Mutating a nanobody against the SynChlorMet cassette protein ScmD

The starting design was a 112-residue nanobody, modelled against ScmD from Marinilabiliaceae. Residues are numbered sequentially along each chain, without an antibody numbering scheme.

Target: MDVSLVYRKNERFVEKAIGEEKVLVPLTDNVADMNKVYNLNEVASFIYDAIDGVKSMADLKSVLLENYEVTEEVALNDIKYFITDMVDKGVLSIKS

Starting nanobody: EVQLVESGGGLVQAGGSLRLSCVASGIDFDNSFRAWYRQPPGNERDWVATIARSNIQYADSVKGRFTVSRDNAKNTLYLQMNSLEPEDTATYYCWDLFEDIWGQGTLVTVSS

Backbone model:
């Protein structure tokens, strides 16, 4: 029953770091669509940077727990909501 | 209690169609992330399709043949399977990310 979901980033989105936060900008034919910019706060930016097409949900949880003082439940929920939001927006997709 | 129950599987000839249902209880579709997986006989479980809120993604092997939909009033996720091939033979499972639960599965057999 152990299905390990792995996510990949959509290369259509370019990222720009602004301090500890990040902005994601979609490109269509290499033209930035500045009307559909997505902002990532510090924690969201951290999770996004940890996604490498290899880390599972459990791996992401472990990385978050090593870097933030949060409970296991809070970390996992934050990752679930982030993943759901990013997949809904087409920023992430299922690799496997 | 939280559970997912799949139904609608059966025996169908190649080229045929089936619609699978996944009825959820104890969880709703708000902020939902649900998926269809399948496990062919003697093989590992493979991803088929995902619905994250309103965005639906499909595995390449099923694009154009399978369609995901849902009925919020019935708390039910559907998988419409058309142009079925023998390679689609598998037990089909519904999964929810937030509760990390699986249904018990429904068997689909596609004969040549």
């Amino acid at each position: 029953m152990d299905v390990s979901l792995v996510y990949r980033k959509n290369e259509r989105f370019v990222e720009k770091a602004i301090g500890e936060e990040k902005v994601l900008v979609p490109l269509t034919d290499n033209v930035a669509d500045m009307n559909k910019v997505y902002n990532l706060n510090e924690v969201a930016s951290f999770i996004y940077d940890a996604i490498d097409g290899v880390k599972s949900m459990a791996d992401l949880k472990s990385v978050l727990l090593e870097n933030y003082e949060v409970t296991e439940e809070v970390a996992l929920n934050d990752i679930k909501y982030f993943i759901t939001d990013m997949v809904d927006k087409g920023v992430l997709s299922i690799k496997s | 209690e939280v559970q997912l129950v799949e139904s609608g599987g059966g025996l169908v000839q190649a080229g045929g169609s089936l619609r699978l249902s996944c009825v959820a209880s104890g969880i709703d579709f708000d902020n939902s992330f649900r998926a269809w997986y399948r496990q062919p006989p003697g093989n590992e479980r493979d991803w088929v399709a995902t619905i994250a809120r309103s965005n639906i993604q499909y595995a390449d092997s099923v694009k154009g043949r399978f369609t995901v939909s849902r009925d919020n009033a019935k708390n039910t996720l559907y998988l419409q399977m058309n142009s079925l091939e023998p390679e689609d033979t598998a037990t089909y499972y519904c999964w929810d990310l937030f509760e990390d639960i699986w249904g018990q599965g429904t068997l689909v057999t596609v004969s040549s």

The nanobody sat across a target helix and the strands beside it. F33 in CDR1 and A52, R53, S54 and N55 in CDR2 covered the helical stretch from target T84 to D88, while Q57 reached the strand at target L92 to I94. In CDR3, W95 lay against target L5, L97 against target M57 and K80, and F98 against target K80, Y81 and T84. From the framework, Y37 and W102 met target V3, and W47 met target I94.

Every structure and outcome here came from computation, and none was checked by experiment. Each candidate was made from the best design up to that point, called the parent sequence, and compared with it.

1. The first candidate carried N31->Y in CDR1, where the asparagine only grazed target Y81 and T84. The predicted effect was neutral, and the parent sequence was kept. The tyrosine packed against both residues and hydrogen-bonded to the backbone of target Y81, so added contacts alone did not guarantee a gain.

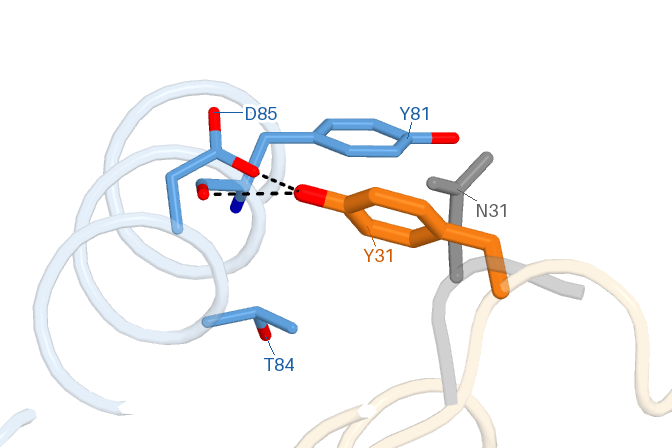
N31->Y near target Y81, T84 and D85, with the old side chain gray, the new one orange and target residues blue. The close-ups each come from a single predicted structure, whose polar contacts are dashed; the text follows the consensus of the predictions, so the two can differ.

2. A52->V and I56->L were made together in CDR2. The alanine rested on target V87, while the isoleucine had no consistent partner. The calculation strongly disfavored the pair and gave no reliable pose. Valine may have been too bulky so close to the helix, although the two mutations were not separated.

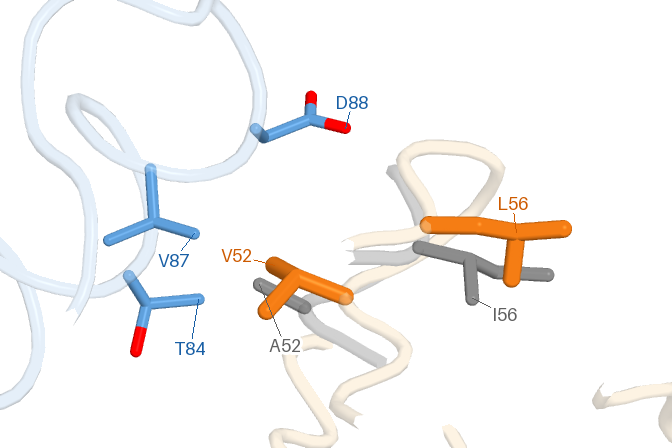
A52->V and I56->L, with target T84, V87 and D88.

3. A52->N changed only the alanine facing target V87. This candidate was a much poorer predicted binder and could not be placed with confidence. Asparagine, like valine, is larger than alanine, which suggested that this spot had little spare room.

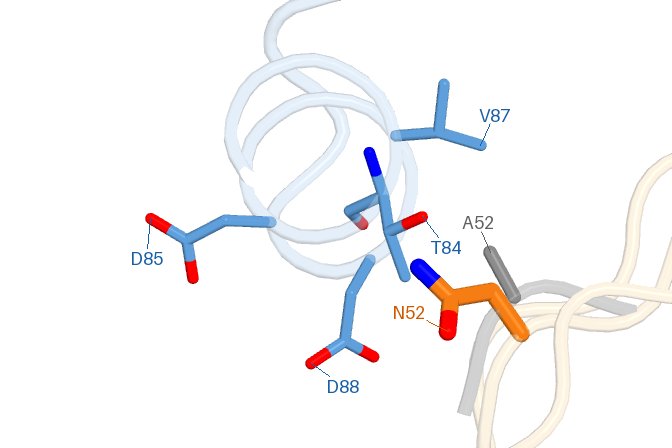
A52->N overlaid on the parent pose, with target T84, D85, V87 and D88.

4. Next came S54->G in CDR2 with L97->E in CDR3. The serine hydrogen-bonded to target D88 through both side chain and backbone, and the leucine lay against target M57 and K80. The predicted effect was strongly negative, and no dependable pose emerged. Glycine removed a hydroxyl and glutamate put a charge into a nonpolar contact; either could have been responsible.

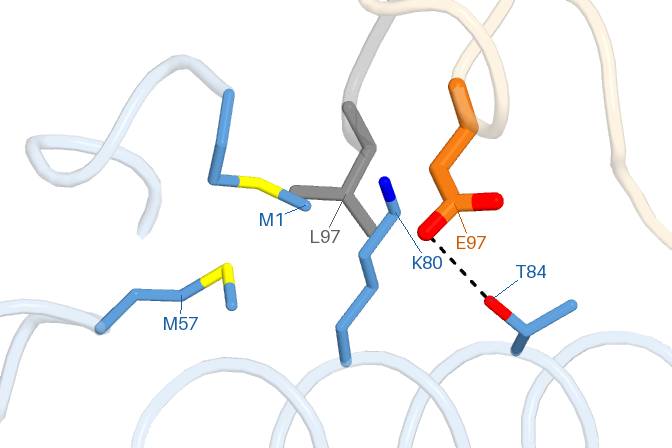
L97->E with target M1, M57, K80 and T84.

5. L97->W put the largest aromatic side chain where leucine had met target M57 and K80. It was computed to be highly unfavorable, leaving the binding mode uncertain. Tryptophan is hydrophobic too, so the likely problem was fitting a broad, rigid ring into a space suited to leucine.

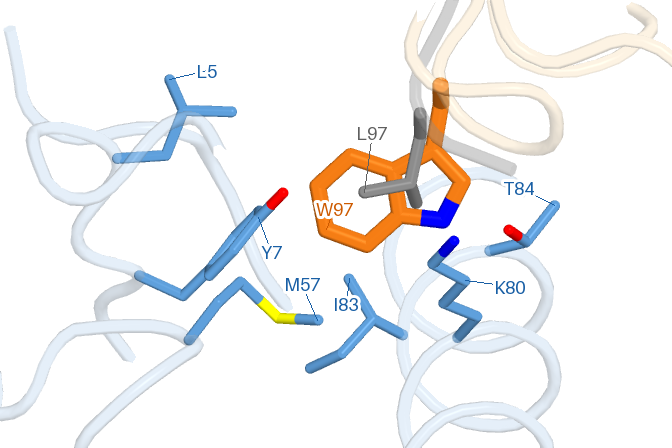
L97->W with target L5, Y7, M57, K80, I83 and T84.

6. L97->Y replaced the same leucine, beside target M57 and K80, with a smaller aromatic. The candidate was predicted to bind more weakly, and again its placement was unreliable. The penalty was milder than for tryptophan, consistent with a site sensitive to size and shape.

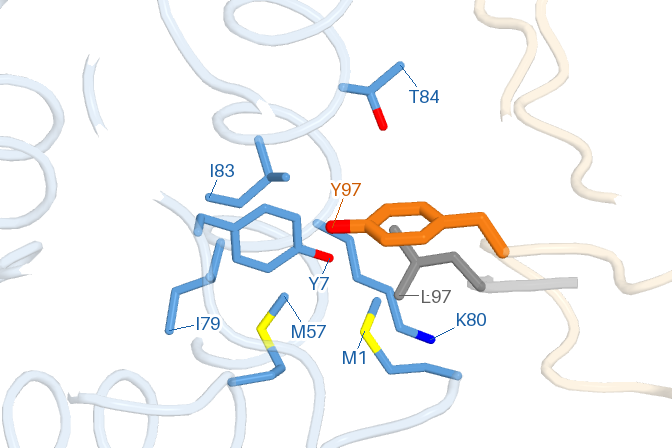
L97->Y with target Y7, M57, K80, I83 and T84.

7. F33->Y added a hydroxyl to the CDR1 ring that lay on target T84 and V87. The calculation favored it, and this candidate became the parent sequence. The tyrosine kept both contacts and formed a hydrogen bond to Y7 on a target strand. The gain probably came from reaching a polar partner without giving up the ring's packing on the helix.

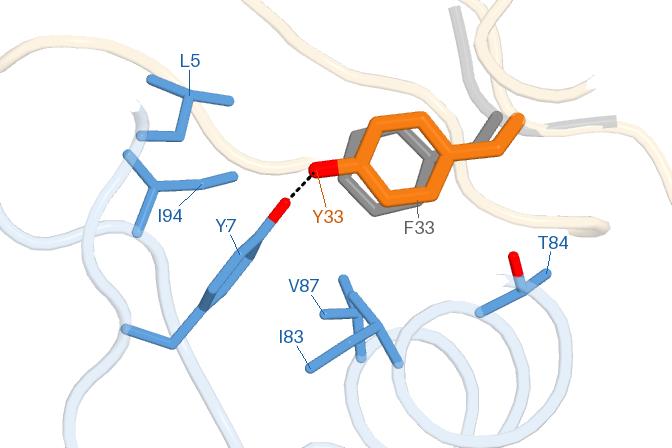
F33->Y with target Y7, I83, T84, V87 and I94.

8. This candidate combined R53->K in CDR2 with F98->L in CDR3. The arginine lay along target T84, D85 and D88, forming salt bridges with the aspartates. The phenylalanine packed on target K80, Y81 and T84, and its backbone hydrogen-bonded to K80. The pair was predicted to bind far more weakly, with no trustworthy pose. Lysine keeps the charge but lacks arginine's broad hydrogen-bonding group, and leucine lacks the flat ring, so either conservative-looking swap may have mattered.

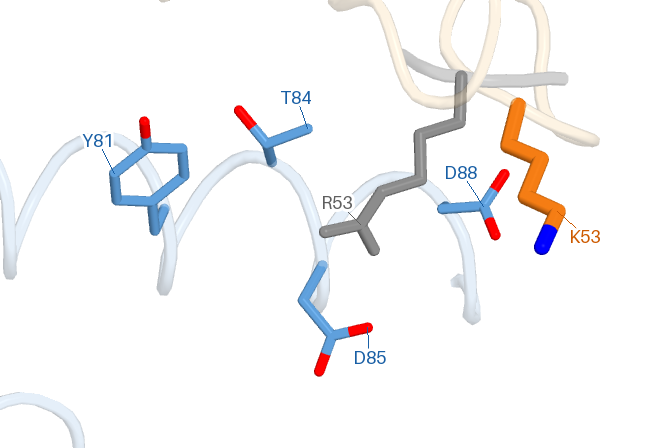
R53->K with target Y81, T84, D85 and D88.

9. Y33->Q exchanged the ring that packed on target T84 and V87, and hydrogen-bonded to target Y7, for a flexible amide. The predicted effect was negative. Glutamine still bonded to and touched Y7, and added a hydrogen bond to T84, but it no longer packed on the helix. Binder A52 gained contact with target D88, while binder R53, Q57 and L97 lost interactions with target T84, I94 and M57, respectively. Hydrogen bonds apparently could not substitute for the ring.

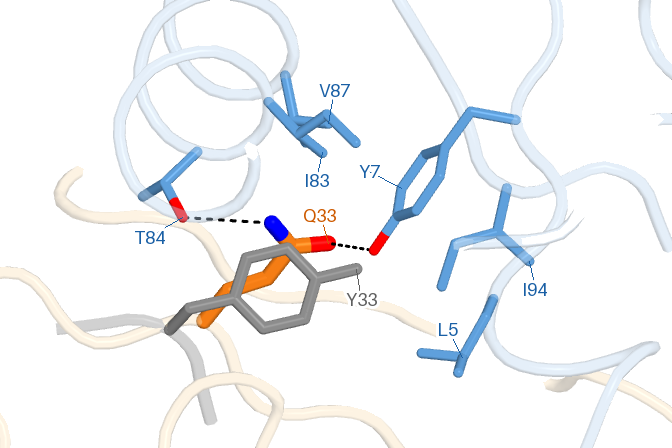
Y33->Q with target Y7, I83, T84, V87 and I94.

10. S32->P in CDR1 was paired with D100->E in CDR3. The serine just brushed target T84, and the aspartate touched target M1. The result was a better predicted binder, and both mutations were carried forward in the new parent sequence. Proline remained at the fringe of T84, whereas glutamate packed against target K80 and formed a salt bridge with it. Binder A52 also picked up target D88. Glutamate's longer reach was a plausible explanation, but proline may have helped by stiffening CDR1, and neither was tested alone.

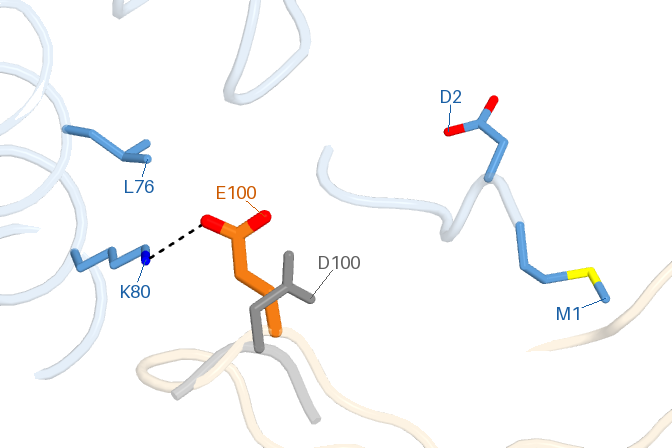
D100->E with target M1, D2, L76 and K80.

11. P32->L and L97->E altered the proline at the edge of target T84 and the leucine against target M57 and K80. The combination was computed to be very unfavorable, and the model did not settle on a convincing complex. Sharing L97->E with candidate 4 cast suspicion on the glutamate, though each time a second mutation clouded the reading.

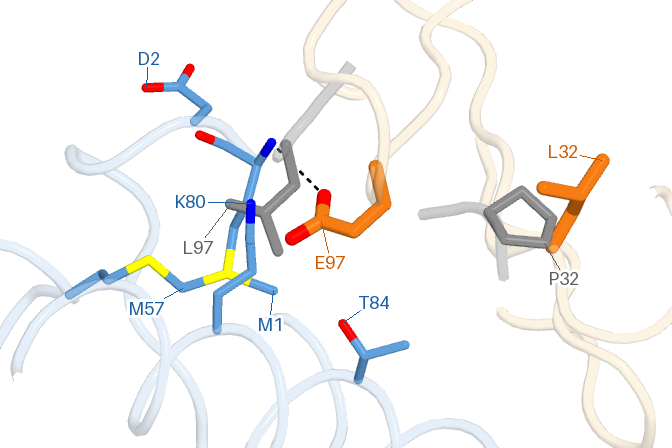
L97->E and P32->L, with target M1, D2, M57, K80 and T84.

12. T50->V swapped a hydroxyl for a methyl in CDR2, at a threonine that by now touched target I94. The calculation disfavored the change. Valine kept that contact, but binder Y33 lost its packing on target Y7 and V87, and binder W47 traded target S96 for L5. A nonpolar residue beside isoleucine might seem a natural fit, yet the hydroxyl may have helped position its neighbours.

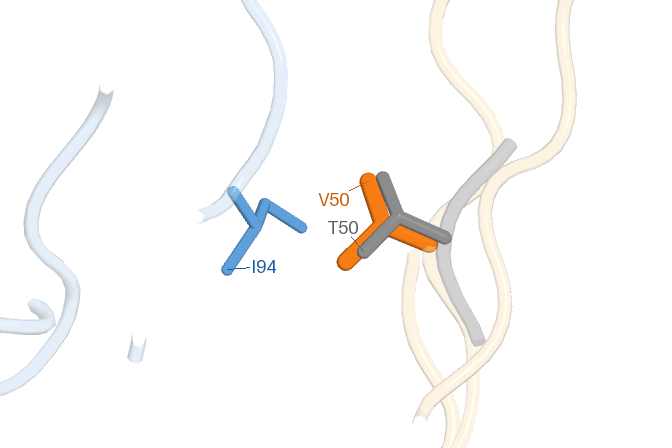
T50->V with target I94.

13. R53->W replaced the arginine that, in this parent sequence, packed on target T84 and D88 and formed a salt bridge with target D85. Predicted binding was much weaker, and the pose was unresolved. A bulky, neutral ring cannot pair with a carboxylate as arginine does, so this acidic end of the helix probably needed the positive charge.

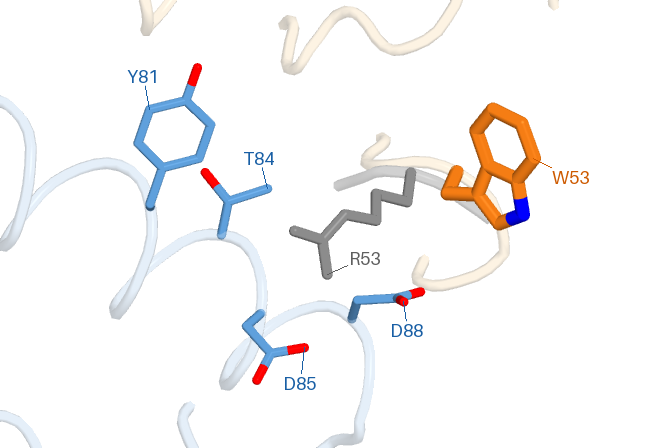
R53->W overlaid on the parent pose, with target Y81, T84, D85 and D88.

14. Y33->E put an acid in place of the tyrosine that packed on target Y7, T84 and V87 and hydrogen-bonded to Y7. The predicted effect was large and negative. Glutamate made hydrogen bonds to Y7 and T84 but kept none of the packing. Binder T50 lost contact with target I94, and binder Q57 lost its hydrogen bond to that residue's backbone. As with glutamine the ring was missing, and a charge near nonpolar side chains likely added to the cost.

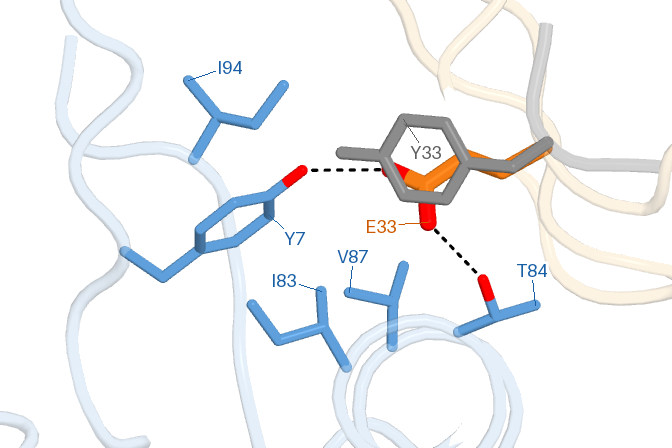
Y33->E with target Y7, I83, T84, V87 and I94.

15. R53->L and F98->G changed the arginine paired with target D85 and the phenylalanine spread over target K80, Y81 and T84. This was a far poorer predicted binder, without a credible docked arrangement. The mutations removed a charge and an entire aromatic side chain from the same face, and their shares of the loss could not be told apart.

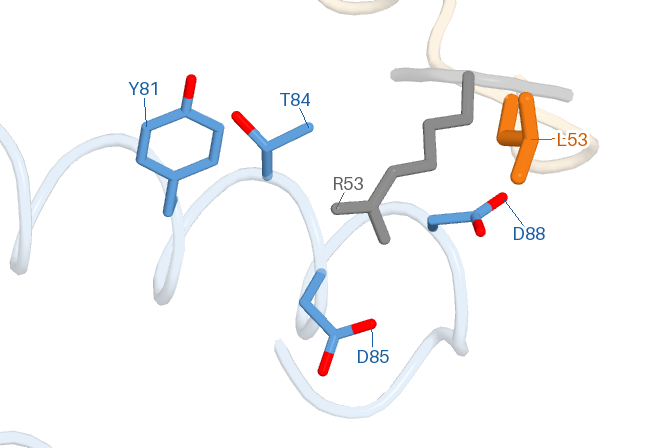
R53->L overlaid on the parent pose, with target Y81, T84, D85 and D88.

16. Q57->I changed the CDR2 glutamine that hydrogen-bonded to the backbone of target L92 and I94 and lay against target S93 and I94. It was heavily disfavored by the calculation, which gave no secure placement. Although L92 and I94 are hydrophobic, their backbone offered polar partners. An amide can satisfy such a strand edge and isoleucine cannot, which probably explained the loss.

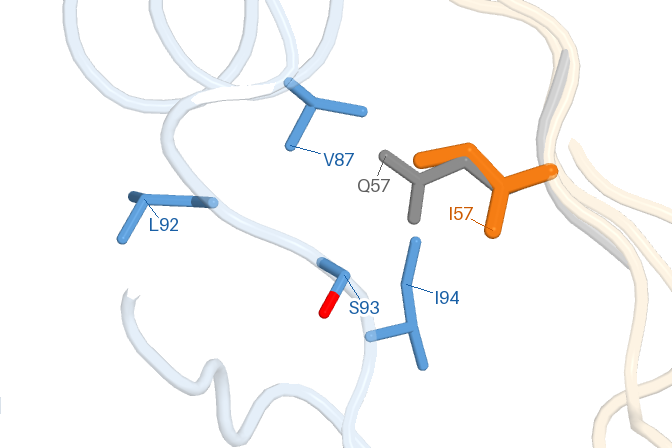
Q57->I overlaid on the parent pose, with target V87, L92, S93 and I94.

17. Y33->F removed the hydroxyl bonded to target Y7, while L97->V shortened the side chain meeting target M57 and K80. Together they were computed to be strongly unfavorable, and the pose became uncertain. Phenylalanine had supported a defined interface in the starting design, so valine may have been too short to fill leucine's place, but this candidate did not isolate it.

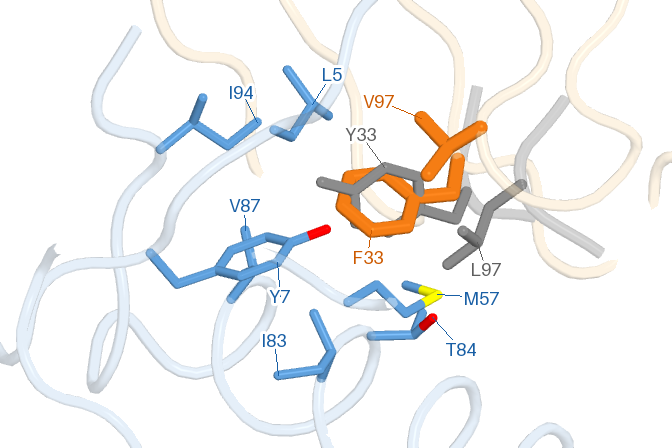
Y33->F and L97->V, with target L5, Y7, M57, T84 and V87.

18. Y33->I offered a branched aliphatic side chain where tyrosine had contacted target Y7, T84 and V87. The candidate was predicted to bind much more weakly. Isoleucine packed on T84 and V87 but lost Y7 altogether. Binder W47 came away from target I94 and S96, binder Y37 shifted from target V3 to L5, and binder R53 gained a backbone hydrogen bond to target D88. Hydrophobicity alone seemed insufficient without the ring's shape and reach.

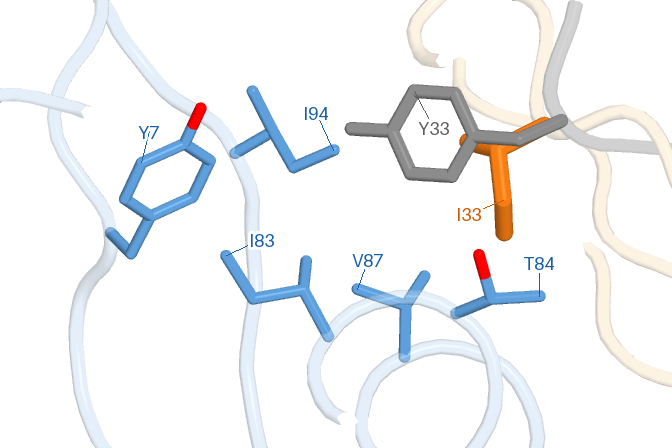
Y33->I with target Y7, I83, T84, V87 and I94.

The best design overall was candidate 10, which carried S32->P, F33->Y and D100->E. It was a far better predicted binder than the starting design, and its interface was modelled with confidence.

Final nanobody: EVQLVESGGGLVQAGGSLRLSCVASGIDFDNPYRAWYRQPPGNERDWVATIARSNIQYADSVKGRFTVSRDNAKNTLYLQMNSLEPEDTATYYCWDLFEEIWGQGTLVTVSS

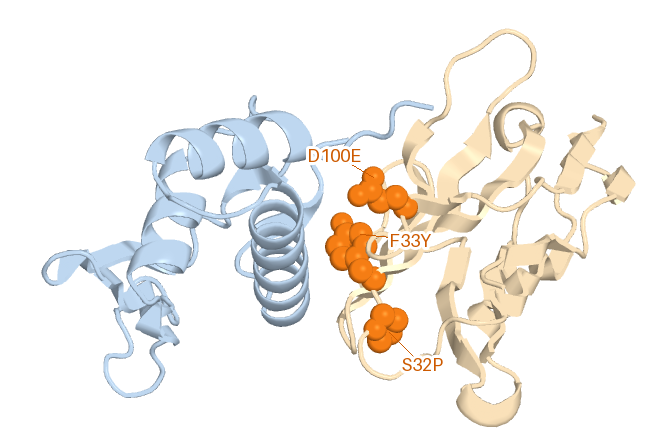
The final complex, with the target pale blue, the binder pale orange and the side chains that differ from the start as orange spheres.

For this target, the predictions favored a binder that covered the helix from K80 to D88 and held on to the neighbouring strands. They favored tyrosine at binder position 33, with its ring on target T84 and V87 and its hydroxyl at target Y7. In CDR2 they preferred threonine at 50, a small alanine at 52, arginine at 53 facing the target's aspartates, and glutamine at 57 for the strand backbone. In CDR3 they preferred leucine at 97 against target M57 and K80. Binder S54, F98, P32 and the E100 that paired with target K80 also belonged to the favored design, though their evidence came only from paired mutations.

The calculations argued against non-aromatic residues at binder position 33, larger ones at 52, aromatic rings at 97, and hydrophobic replacements at 50, 53 and 57. The favored candidates kept the existing packing on the helix and added a polar interaction within reach of it.